Side-chain replacements in an antibody Fv against a DUF1934 protein

The site on this DUF1934 domain-containing protein from Bacillota poses a mixed chemical problem. Its strands display several lysines, an arginine and an aspartate among aromatic and aliphatic side chains, so a binder must cover nonpolar surface while accommodating charges that prefer water.

Target sequence: MTDVRDNIILYITGLHSTGADNDSVEMIHAGRYFSKNGRHYIKYQESLDDGVVTDNMIKISPGEVEIVRKGPVTTSMLFTIGEKNISYYDTPFGSLMMGIDTSDLCITESESEILVDISYAIEMNGSCATQSHVVIKVIDDEKD

Starting Fv: VH: QVQLVQSGAEVKKPGSSVKVSCKASGYTSTDDYMNWVRQAPGQGLEWMGRVELDVDVTDYAEKFKKRVTITADKSTSTAYMELSSLRSEDTAVYYCARSTEDSLSFRYWGQGTLVTVSS VL: EIVLTQSPDFQSVTPKEKVTITCSANSANVLVYWYQQKPDQSPKLWVHGASSAESGVPSRFSGSGSGTDFTLTINSLEAEDAATYYCHHSSFFSATFGGGTKVEIK

Computed backbone of the complex, before any changes:
Amino acid sequence: MTDVRDNIILYITGLHSTGADNDSVEMIHAGRYFSKNGRHYIKYQESLDDGVVTDNMIKISPGEVEIVRKGPVTTSMLFTIGEKNISYYDTPFGSLMMGIDTSDLCITESESEILVDISYAIEMNGSCATQSHVVIKVIDDEKD
Amino acid sequence: QVQLVQSGAEVKKPGSSVKVSCKASGYTSTDDYMNWVRQAPGQGLEWMGRVELDVDVTDYAEKFKKRVTITADKSTSTAYMELSSLRSEDTAVYYCARSTEDSLSFRYWGQGTLVTVSS
Amino acid sequence: EIVLTQSPDFQSVTPKEKVTITCSANSANVLVYWYQQKPDQSPKLWVHGASSAESGVPSRFSGSGSGTDFTLTINSLEAEDAATYYCHHSSFFSATFGGGTKVEIK
């Protein structure tokens, strides 16, 4: 993928297991891409159900993915293969600490596509983790 | 210690273009943006656009998108704002202001460049 | 597009009295910064929305609010606080300013 692209399509598929149920949610966003210092940057906006819009940045490098979300609360989720990372939420009452345990992270790149596959668990203040699986697919739409 | 030094005041005729420079010193980061903000006499602050200093990625305010070009020269740590098809309403002080990806606040400001558009 | 509406446009206030400036967004998803601008000077980053003032900002200044409504408060106005104050929202794609509030000493 070239250094800058104004028209990319971002597919985010979340898969999670709760008891006997398996749910899949796919979201599609238009976004912008740039690269520098061996890292991919994807910027996009997301509209939530209550009319709230968040600004998002996905940073992709070998063995590491970071997702920054700026909205009413700024969050940063850092995924490093085989590691548990601490991330912070800034709230009016101070920082809230979150642990992210990444069990699998696969990044596949081609000329027109970046595919990210993440298996992870989230802990809040040391509580039991919620197991999650997310697939992020970035497609270069500028050929059209 | 970041300092932003802008080019000097300019007087322009309607229909011409102006190019204002903003040289940064003291600090260079891979996640920095140079923003351009103008202020007409007696009026408020108006964001025009910005450029990412290392990769020349730009965002423009819709109002200015067709007339403004913002560029950066990383070899000289200098950003430029060019406004074309000038009108008397473009008479303003033009500021550069530096922000980072982390905060997005405008922490460092240039001294301002007065551009006067008169016939 | 985010629009920030400041109120009031202008205040003339007796020294030592409290000043309250509001900034309202047309969307529920903003984080606001406050700037102070004195005549013939560049704006200065002054207060982060509801969280913290910049280094060197007097303790009489505080920010509060969340969602769509934000307030800058000066608990006891000093002569050097006479200035125009702007709220500001910035995203990964754009930025916008409120219309400003001019504060004068009466």
């Amino acid at each position: 993928m070239t250094d800058v692209r104004d028209n990319i399509i971002l597919y985010i598929t979340g898969l999670h297991s709760t008891g006997a149920d398996n749910d899949s949610v796919e979201m599609i966003h238009a976004g912008r891409y740039f690269s520098k210092n061996g890292r991919h940057y994807i910027k996009y906006q997301e509209s939530l159900d209550d009319g709230v819009v968040t600004d998002n940045m996905i940073k992709i490098s070998p063995g590491e993915v970071e997702i920054v979300r700026k909205g009413p609360v700024t969050t940063s989720m850092l995924f490093t293969i085989g590691e548990k990372n601490i991330s912070y939420y800034d709230t009016p009452f101070g920082s809230l600490m979150m642990g992210i345990d990444t069990s699998d992270l696969c990044i596949t790149e081609s000329e027109s596509e970046i595919l990210v596959d993440i298996s992870y668990a989230i802990e809040m203040n040391g509580s039991c983790a919620t197991q999650s699986h997310v697939v992020i697919k970035v497609i270069d739409d500028e050929k059209d | 210690q970041v300092q932003l030094v802008q080019s000097g005041a300019e007087v322009k005729k309607p229909g011409s273009s102006v190019k204002v420079s903003c040289k940064a010193s003291g600090y260079t980061s891979t996640d920095d943006y140079m923003n351009w903000v103008r202020q007409a006499p007696g009026q408020g602050l108006e964001w025009m656009g910005r450029v990412e200093l290392d990769v020349d990625v730009t965002d423009y305010a819709e109002k200015f998108k067709k007339r403004v070009t913002i560029t950066a020269d990383k070899s000289t740590s200098t950003a430029y704002m060019e406004l074309s098809s000038l009108r008397s309403e473009d008479t303003a002080v033009y500021y550069c202001a530096r922000s980072t990806e982390d905060s997005l606040s405008f922490r460092y400001w240039g001294q301002g460049t007065l551009v006067t558009v008169s016939s | 597009e985010i629009v920030l509406t400041q109120s009031p446009d202008f205040q003339s206030v007796t020294p030592k009295e409290k000043v309250t400036i509001t900034c309202s967004a047309n969307s529920a998803n903003v984080l606001v910064y406050w700037y102070q601008q004195k005549p013939d000077q560049s704006p200065k980053l002054w207060v982060h929305g509801a969280s913290s003032a910049e280094s060197g900002v007097p303790s009489r200044f505080s920010g509060s609010g969340s969602g769509t409504d934000f307030t800058l408060t000066i608990n006891s106005l000093e002569a050097e606080d006479a200035a125009t104050y702007y709220c500001h929202h910035s995203s990964f794609f754009s930025a916008t300013f409120g219309g400003g509030t001019k504060v004068e000493i009466k």

Numbering runs sequentially along each chain, and the reference is the best design so far. All structures and changes in binding come from computation, not experiment.

Trial 1. Heavy-chain D31S leaves predicted binding essentially unchanged. The CDR-H1 aspartate forms a salt bridge with target K36, which serine only grazes. That bridge seems dispensable, perhaps because heavy-chain E52 pairs with the same lysine. The starting design remains the reference.

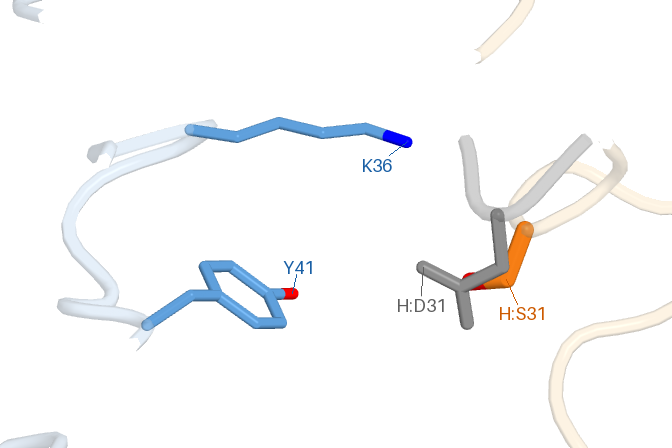
Heavy-chain D31S beside target K36 and Y41, with the old side chain gray, the new one orange and target residues blue. In every panel, a dashed line is a polar contact in that particular model; the discussion ignores those that don't recur across predictions.

Trial 2. With heavy-chain T30P + light-chain F92H, the modelled interaction gets weaker. The CDR-H1 threonine is peripheral, whereas the CDR-L3 phenylalanine lies against target D55, N56, M57 and K70. A smaller, polar ring may cover this patch poorly, or proline may strain its loop, but no reliable pose is available to decide. Neither is kept.

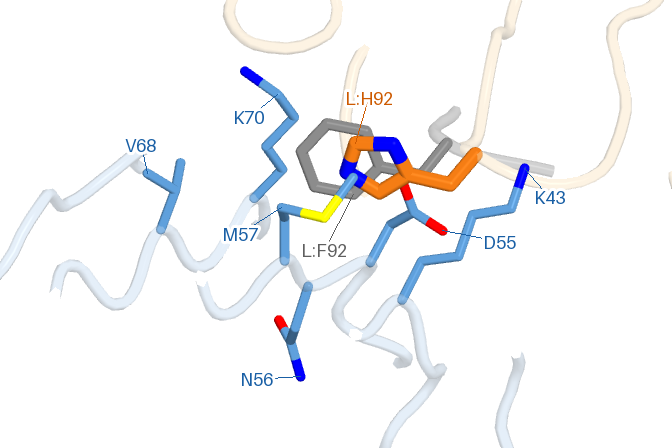
Light-chain F92H with target D55, N56, M57 and K70.

Trial 3. Heavy-chain E101I improves predicted binding. The CDR-H3 glutamate only skims target Y41, M57 and K59, while isoleucine rests against target F34. Exchanging a poorly paired charge for a hydrophobic contact probably explains the gain. This becomes the reference.

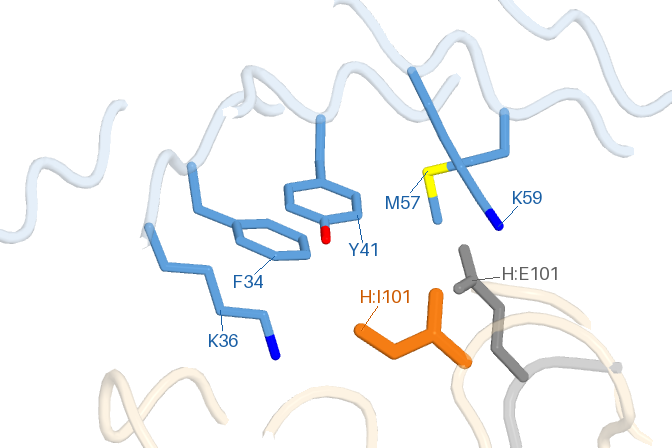
Heavy-chain E101I among target F34, Y41, M57 and K59.

Trial 4. Heavy-chain D31E + light-chain F92W is about level with the reference by the score. Glutamate loses the aspartate's links to target K36 and Y41. Tryptophan reaches target V68 but gives up a backbone hydrogen bond to target D55. Gains and losses may cancel, and the reference stands.

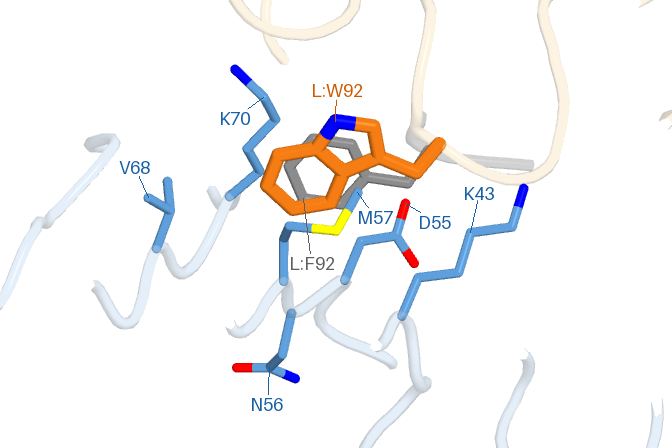
Light-chain F92W with target K43, D55, M57 and V68.

Trial 5. Heavy-chain L104R + light-chain F92H reduces predicted binding. The CDR-H3 leucine touches target K70; arginine adds a salt bridge to target D55 but brings positive charge near that lysine. Histidine loses the ring's contact with the same lysine, and light-chain S91 loses its hydrogen bond to target D55. Repulsion and poorer packing may both contribute, and the pair is dropped.

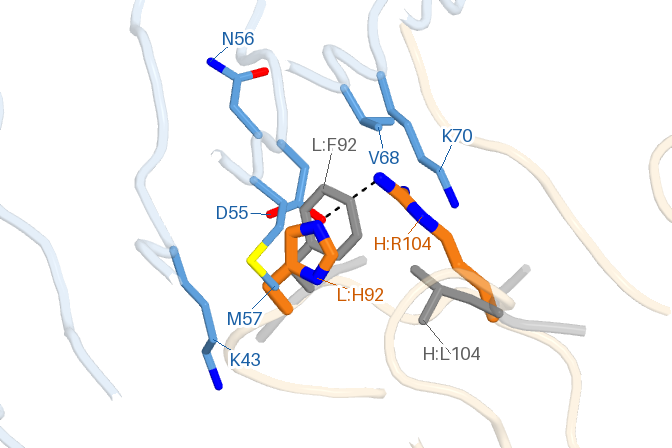
Heavy-chain L104R + light-chain F92H around target D55, M57 and K70.

Trial 6. Heavy-chain I101V + light-chain S91I is far inferior by the score and is discarded. The original residues contact target F34 and hydrogen-bond to target D55, respectively. The variant cannot be placed with confidence, but valine has less reach, and isoleucine would put nonpolar bulk beside a carboxylate.

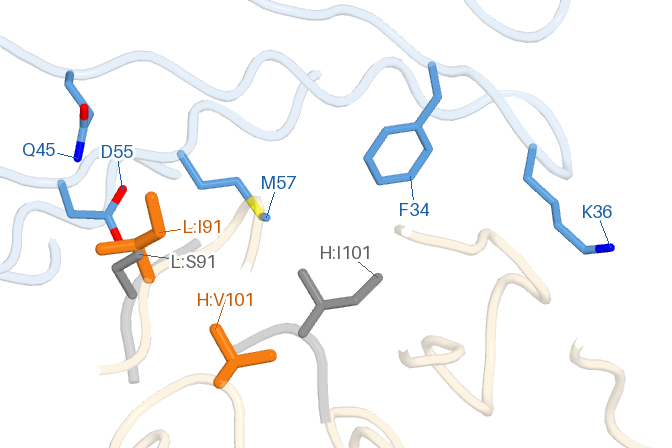
Heavy-chain I101V + light-chain S91I with target F34, Q45 and D55.

Trial 7. After heavy-chain D59N + light-chain F93Y, the modelled interaction gets much weaker. In the reference, the CDR-H2 aspartate bridges target R32 and K43, and the CDR-L3 phenylalanine contacts both, plus target Y44 and Q45. Removing the charge or adding a hydroxyl could upset this shared site, though the new pose is uncertain. The reference holds.

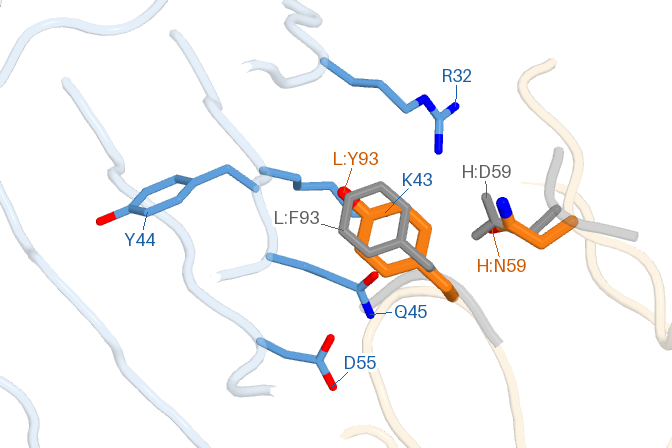
Heavy-chain D59N + light-chain F93Y near target R32, K43, Y44 and Q45.

Trial 8. Heavy-chain T30L + D59S sharply reduces predicted binding and is not kept. The threonine's backbone hydrogen-bonds to target K36 in the reference, and no trustworthy pose emerges for the variant. Serine cannot reproduce the aspartate's two salt bridges, which again suggests that charge matters, without isolating it.

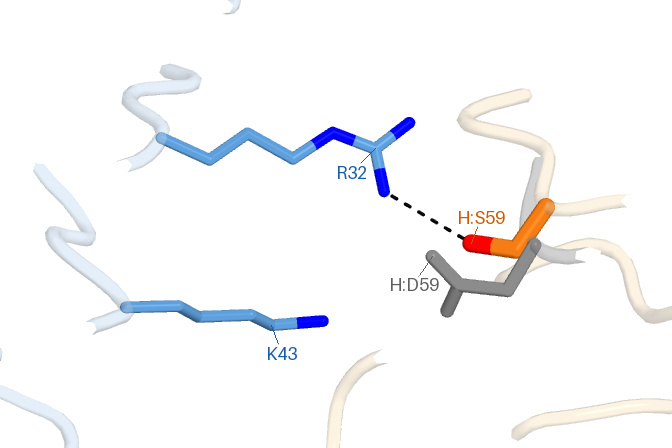
Heavy-chain D59S with target R32 and K43.

Trial 9. Heavy-chain D102Y + light-chain F93Y proves greatly inferior by the score. The CDR-H3 aspartate pairs with target K59 and bonds through its backbone to target K70. Tyrosine there removes the charge and adds bulk, a plausible cost, but the pose is unresolved and either replacement could be responsible. Both are dropped.

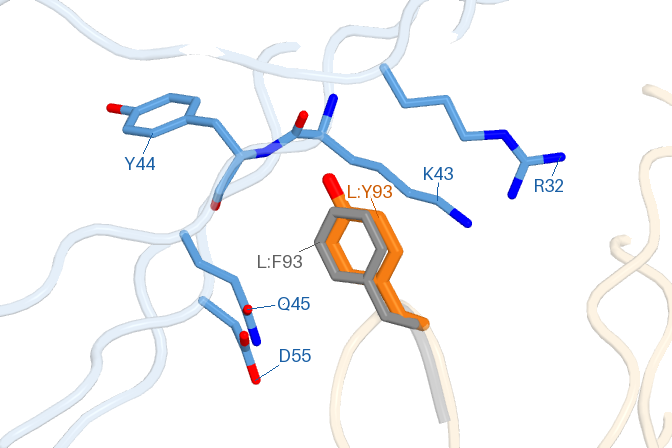
Light-chain F93Y beside target R32, K43, Y44 and Q45.

Trial 10. With light-chain N29L + F92Y, the modelled interaction gets stronger. Leucine in CDR-L1 gives up the asparagine's contacts with target V52, V53, G71 and P72, while light-chain V30 settles against target G71. Tyrosine preserves the phenylalanine's packing and its backbone hydrogen bonds to target K43 and D55, but light-chain S91 loses its own bond to that aspartate. These contacts do not explain the gain. Both replacements enter the reference.

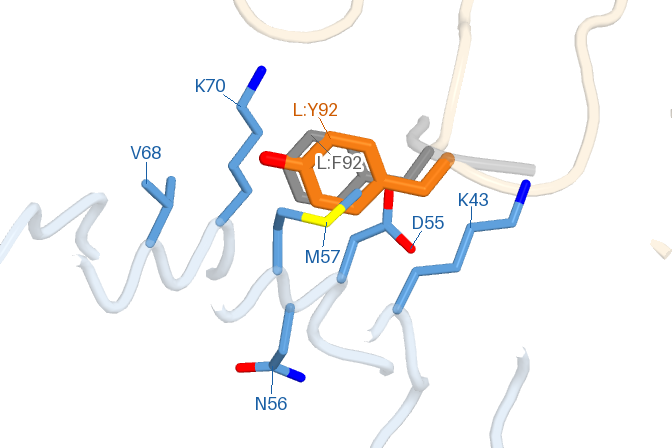
Light-chain F92Y with target K43, D55, M57 and K70.

Trial 11. Heavy-chain I101V, now alone, reduces predicted binding. Valine loses the contact with target F34 and merely brushes target M57. One carbon separates the two side chains, so reach appears to matter as well as hydrophobicity. Isoleucine stays.

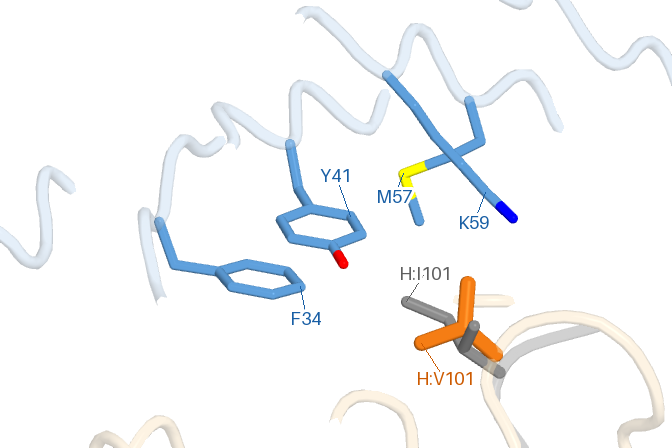
Heavy-chain I101V among target F34, Y41 and M57.

Trial 12. Heavy-chain D102S + light-chain S91Q makes the modelled interaction much weaker and is set aside. The first replacement removes the charge that pairs with target K59; the second enlarges a serine lying at the edge of target Q45 and D55. Lost attraction and crowding are both plausible, with no dependable pose to distinguish them.

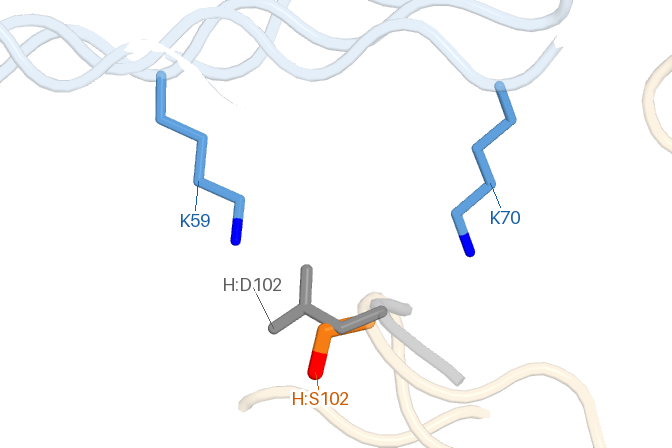
Heavy-chain D102S, laid onto the earlier design's pose, with target K59 and K70.

Trial 13. Heavy-chain Y33I + light-chain F93Y is inferior by the score. Isoleucine in CDR-H1 loses a marginal contact with target K43. The new tyrosine hydrogen-bonds to that lysine's backbone but leaves target Y44. Backbone bonds from heavy-chain D102 to target K70 and light-chain Y92 to target D55 also disappear, and new contacts with target N37 apparently fail to compensate. The reference is retained.

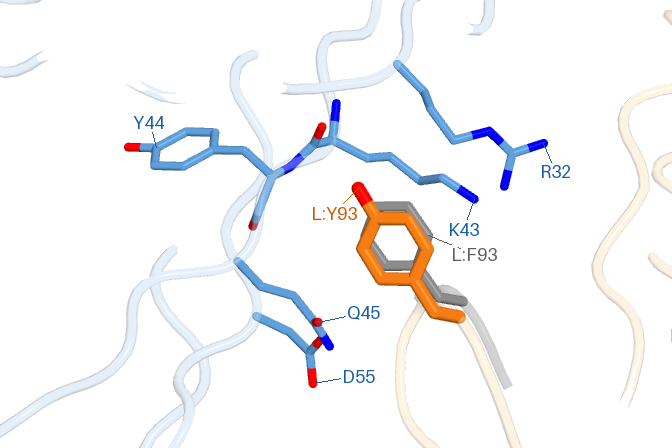
Light-chain F93Y with target R32, K43, Y44 and Q45.

Trial 14. Light-chain F93Q greatly reduces predicted binding. Of the phenylalanine's four target partners, R32, K43, Y44 and Q45, glutamine keeps only the last. A flexible amide is probably a poor substitute for a flat ring against these long side chains. Phenylalanine stays.

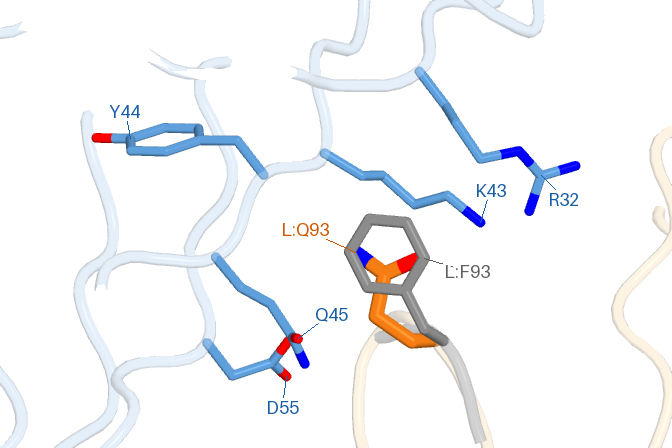
Light-chain F93Q near target R32, K43, Y44 and Q45.

Trial 15. With light-chain F93L, the modelled interaction gets much weaker. Leucine still meets target R32, K43 and Q45 but misses Y44. Hydrophobicity alone seems insufficient, pointing to the ring's size and shape. The reference stands.

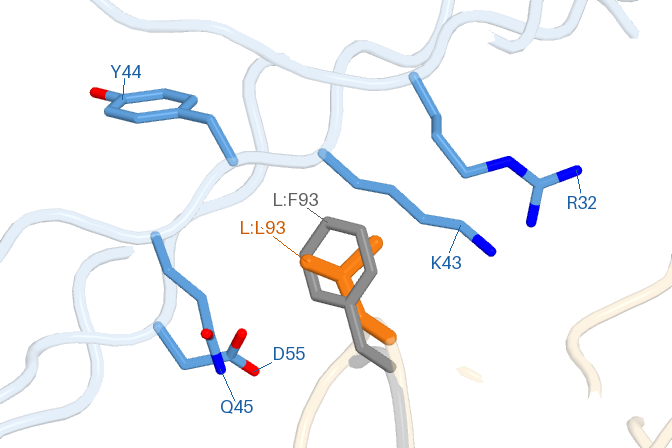
Light-chain F93L among target R32, K43, Y44 and Q45.

Trial 16. Heavy-chain V57A + light-chain L29N is superior by the score. Alanine in CDR-H2 keeps the valine's contacts with target V4 and F34, while heavy-chain V55 and E52 gain packing against those two residues, respectively. Heavy-chain Y33 adds a hydrogen bond to target K43, and the restored asparagine meets target G71 and P72. The smaller side chain may let CDR-H2 sit closer, though neither replacement is isolated. Both are carried forward.

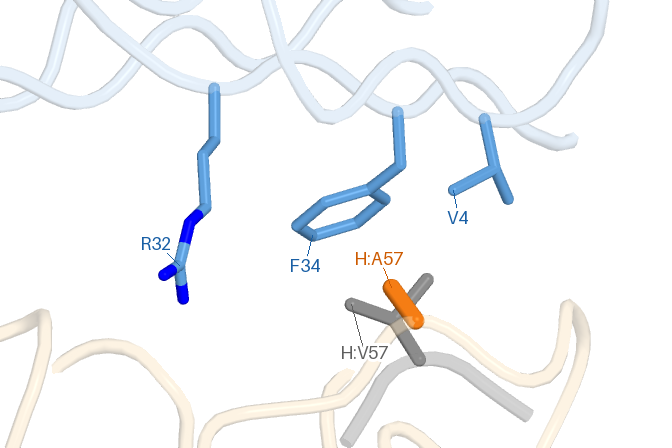
Heavy-chain V57A with target V4, R32 and F34.

Trial 17. Heavy-chain T30D + V55F leaves predicted binding greatly reduced. Aspartate loses the threonine's backbone hydrogen bond to target K36. Phenylalanine in CDR-H2 touches target D3, V4 and K36, but both this position and heavy-chain A57 lose target F34. The larger ring may push the loop off that patch. Neither is kept.

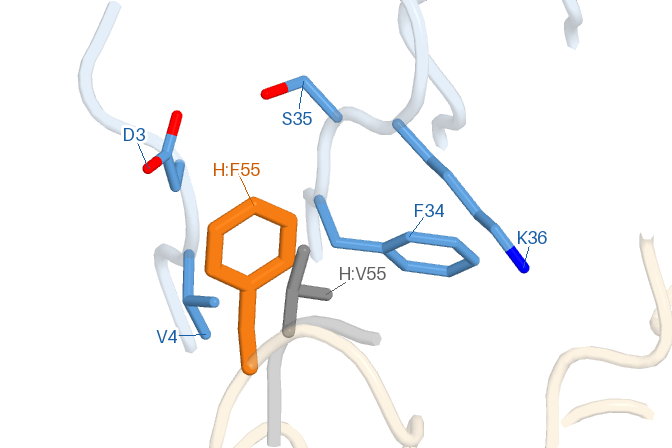
Heavy-chain V55F beside target D3, V4, F34 and K36.

The best design comes from trial 16 and is far superior to the start by the score. Its net replacements are heavy-chain V57A + E101I and light-chain F92Y, and its interface is predicted with confidence.

Final Fv: VH: QVQLVQSGAEVKKPGSSVKVSCKASGYTSTDDYMNWVRQAPGQGLEWMGRVELDVDATDYAEKFKKRVTITADKSTSTAYMELSSLRSEDTAVYYCARSTIDSLSFRYWGQGTLVTVSS VL: EIVLTQSPDFQSVTPKEKVTITCSANSANVLVYWYQQKPDQSPKLWVHGASSAESGVPSRFSGSGSGTDFTLTINSLEAEDAATYYCHHSSYFSATFGGGTKVEIK

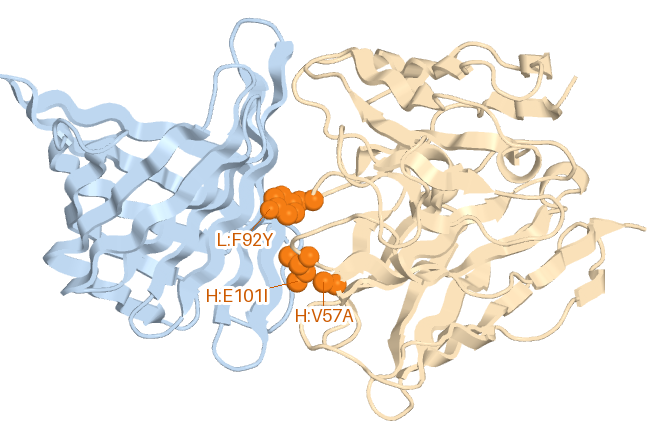
The final complex, with the target pale blue, the binder pale orange and side chains that differ from the start as orange spheres.

The predictions favor two aromatic rings in CDR-L3. Light-chain F93 covers target R32, K43, Y44 and Q45, and neither glutamine nor leucine substitutes for it. Light-chain position 92, over target D55, M57 and K70, appears to accept phenylalanine, tyrosine or tryptophan. Around target F34, they favor aliphatic groups of fitting size: isoleucine at heavy-chain 101 and, less certainly, small residues at heavy-chain 55 and 57.

They also favor keeping acids opposite the basic residues, especially heavy-chain D59 against target R32 and K43 and heavy-chain D102 against target K59, although the charge at heavy-chain 31 is expendable. Evidence for those two acids comes only from paired replacements. With the same caveat, the choices to avoid are bulk at light-chain 91, histidine at light-chain 92, tyrosine at light-chain 93 and added positive charge beside target K70.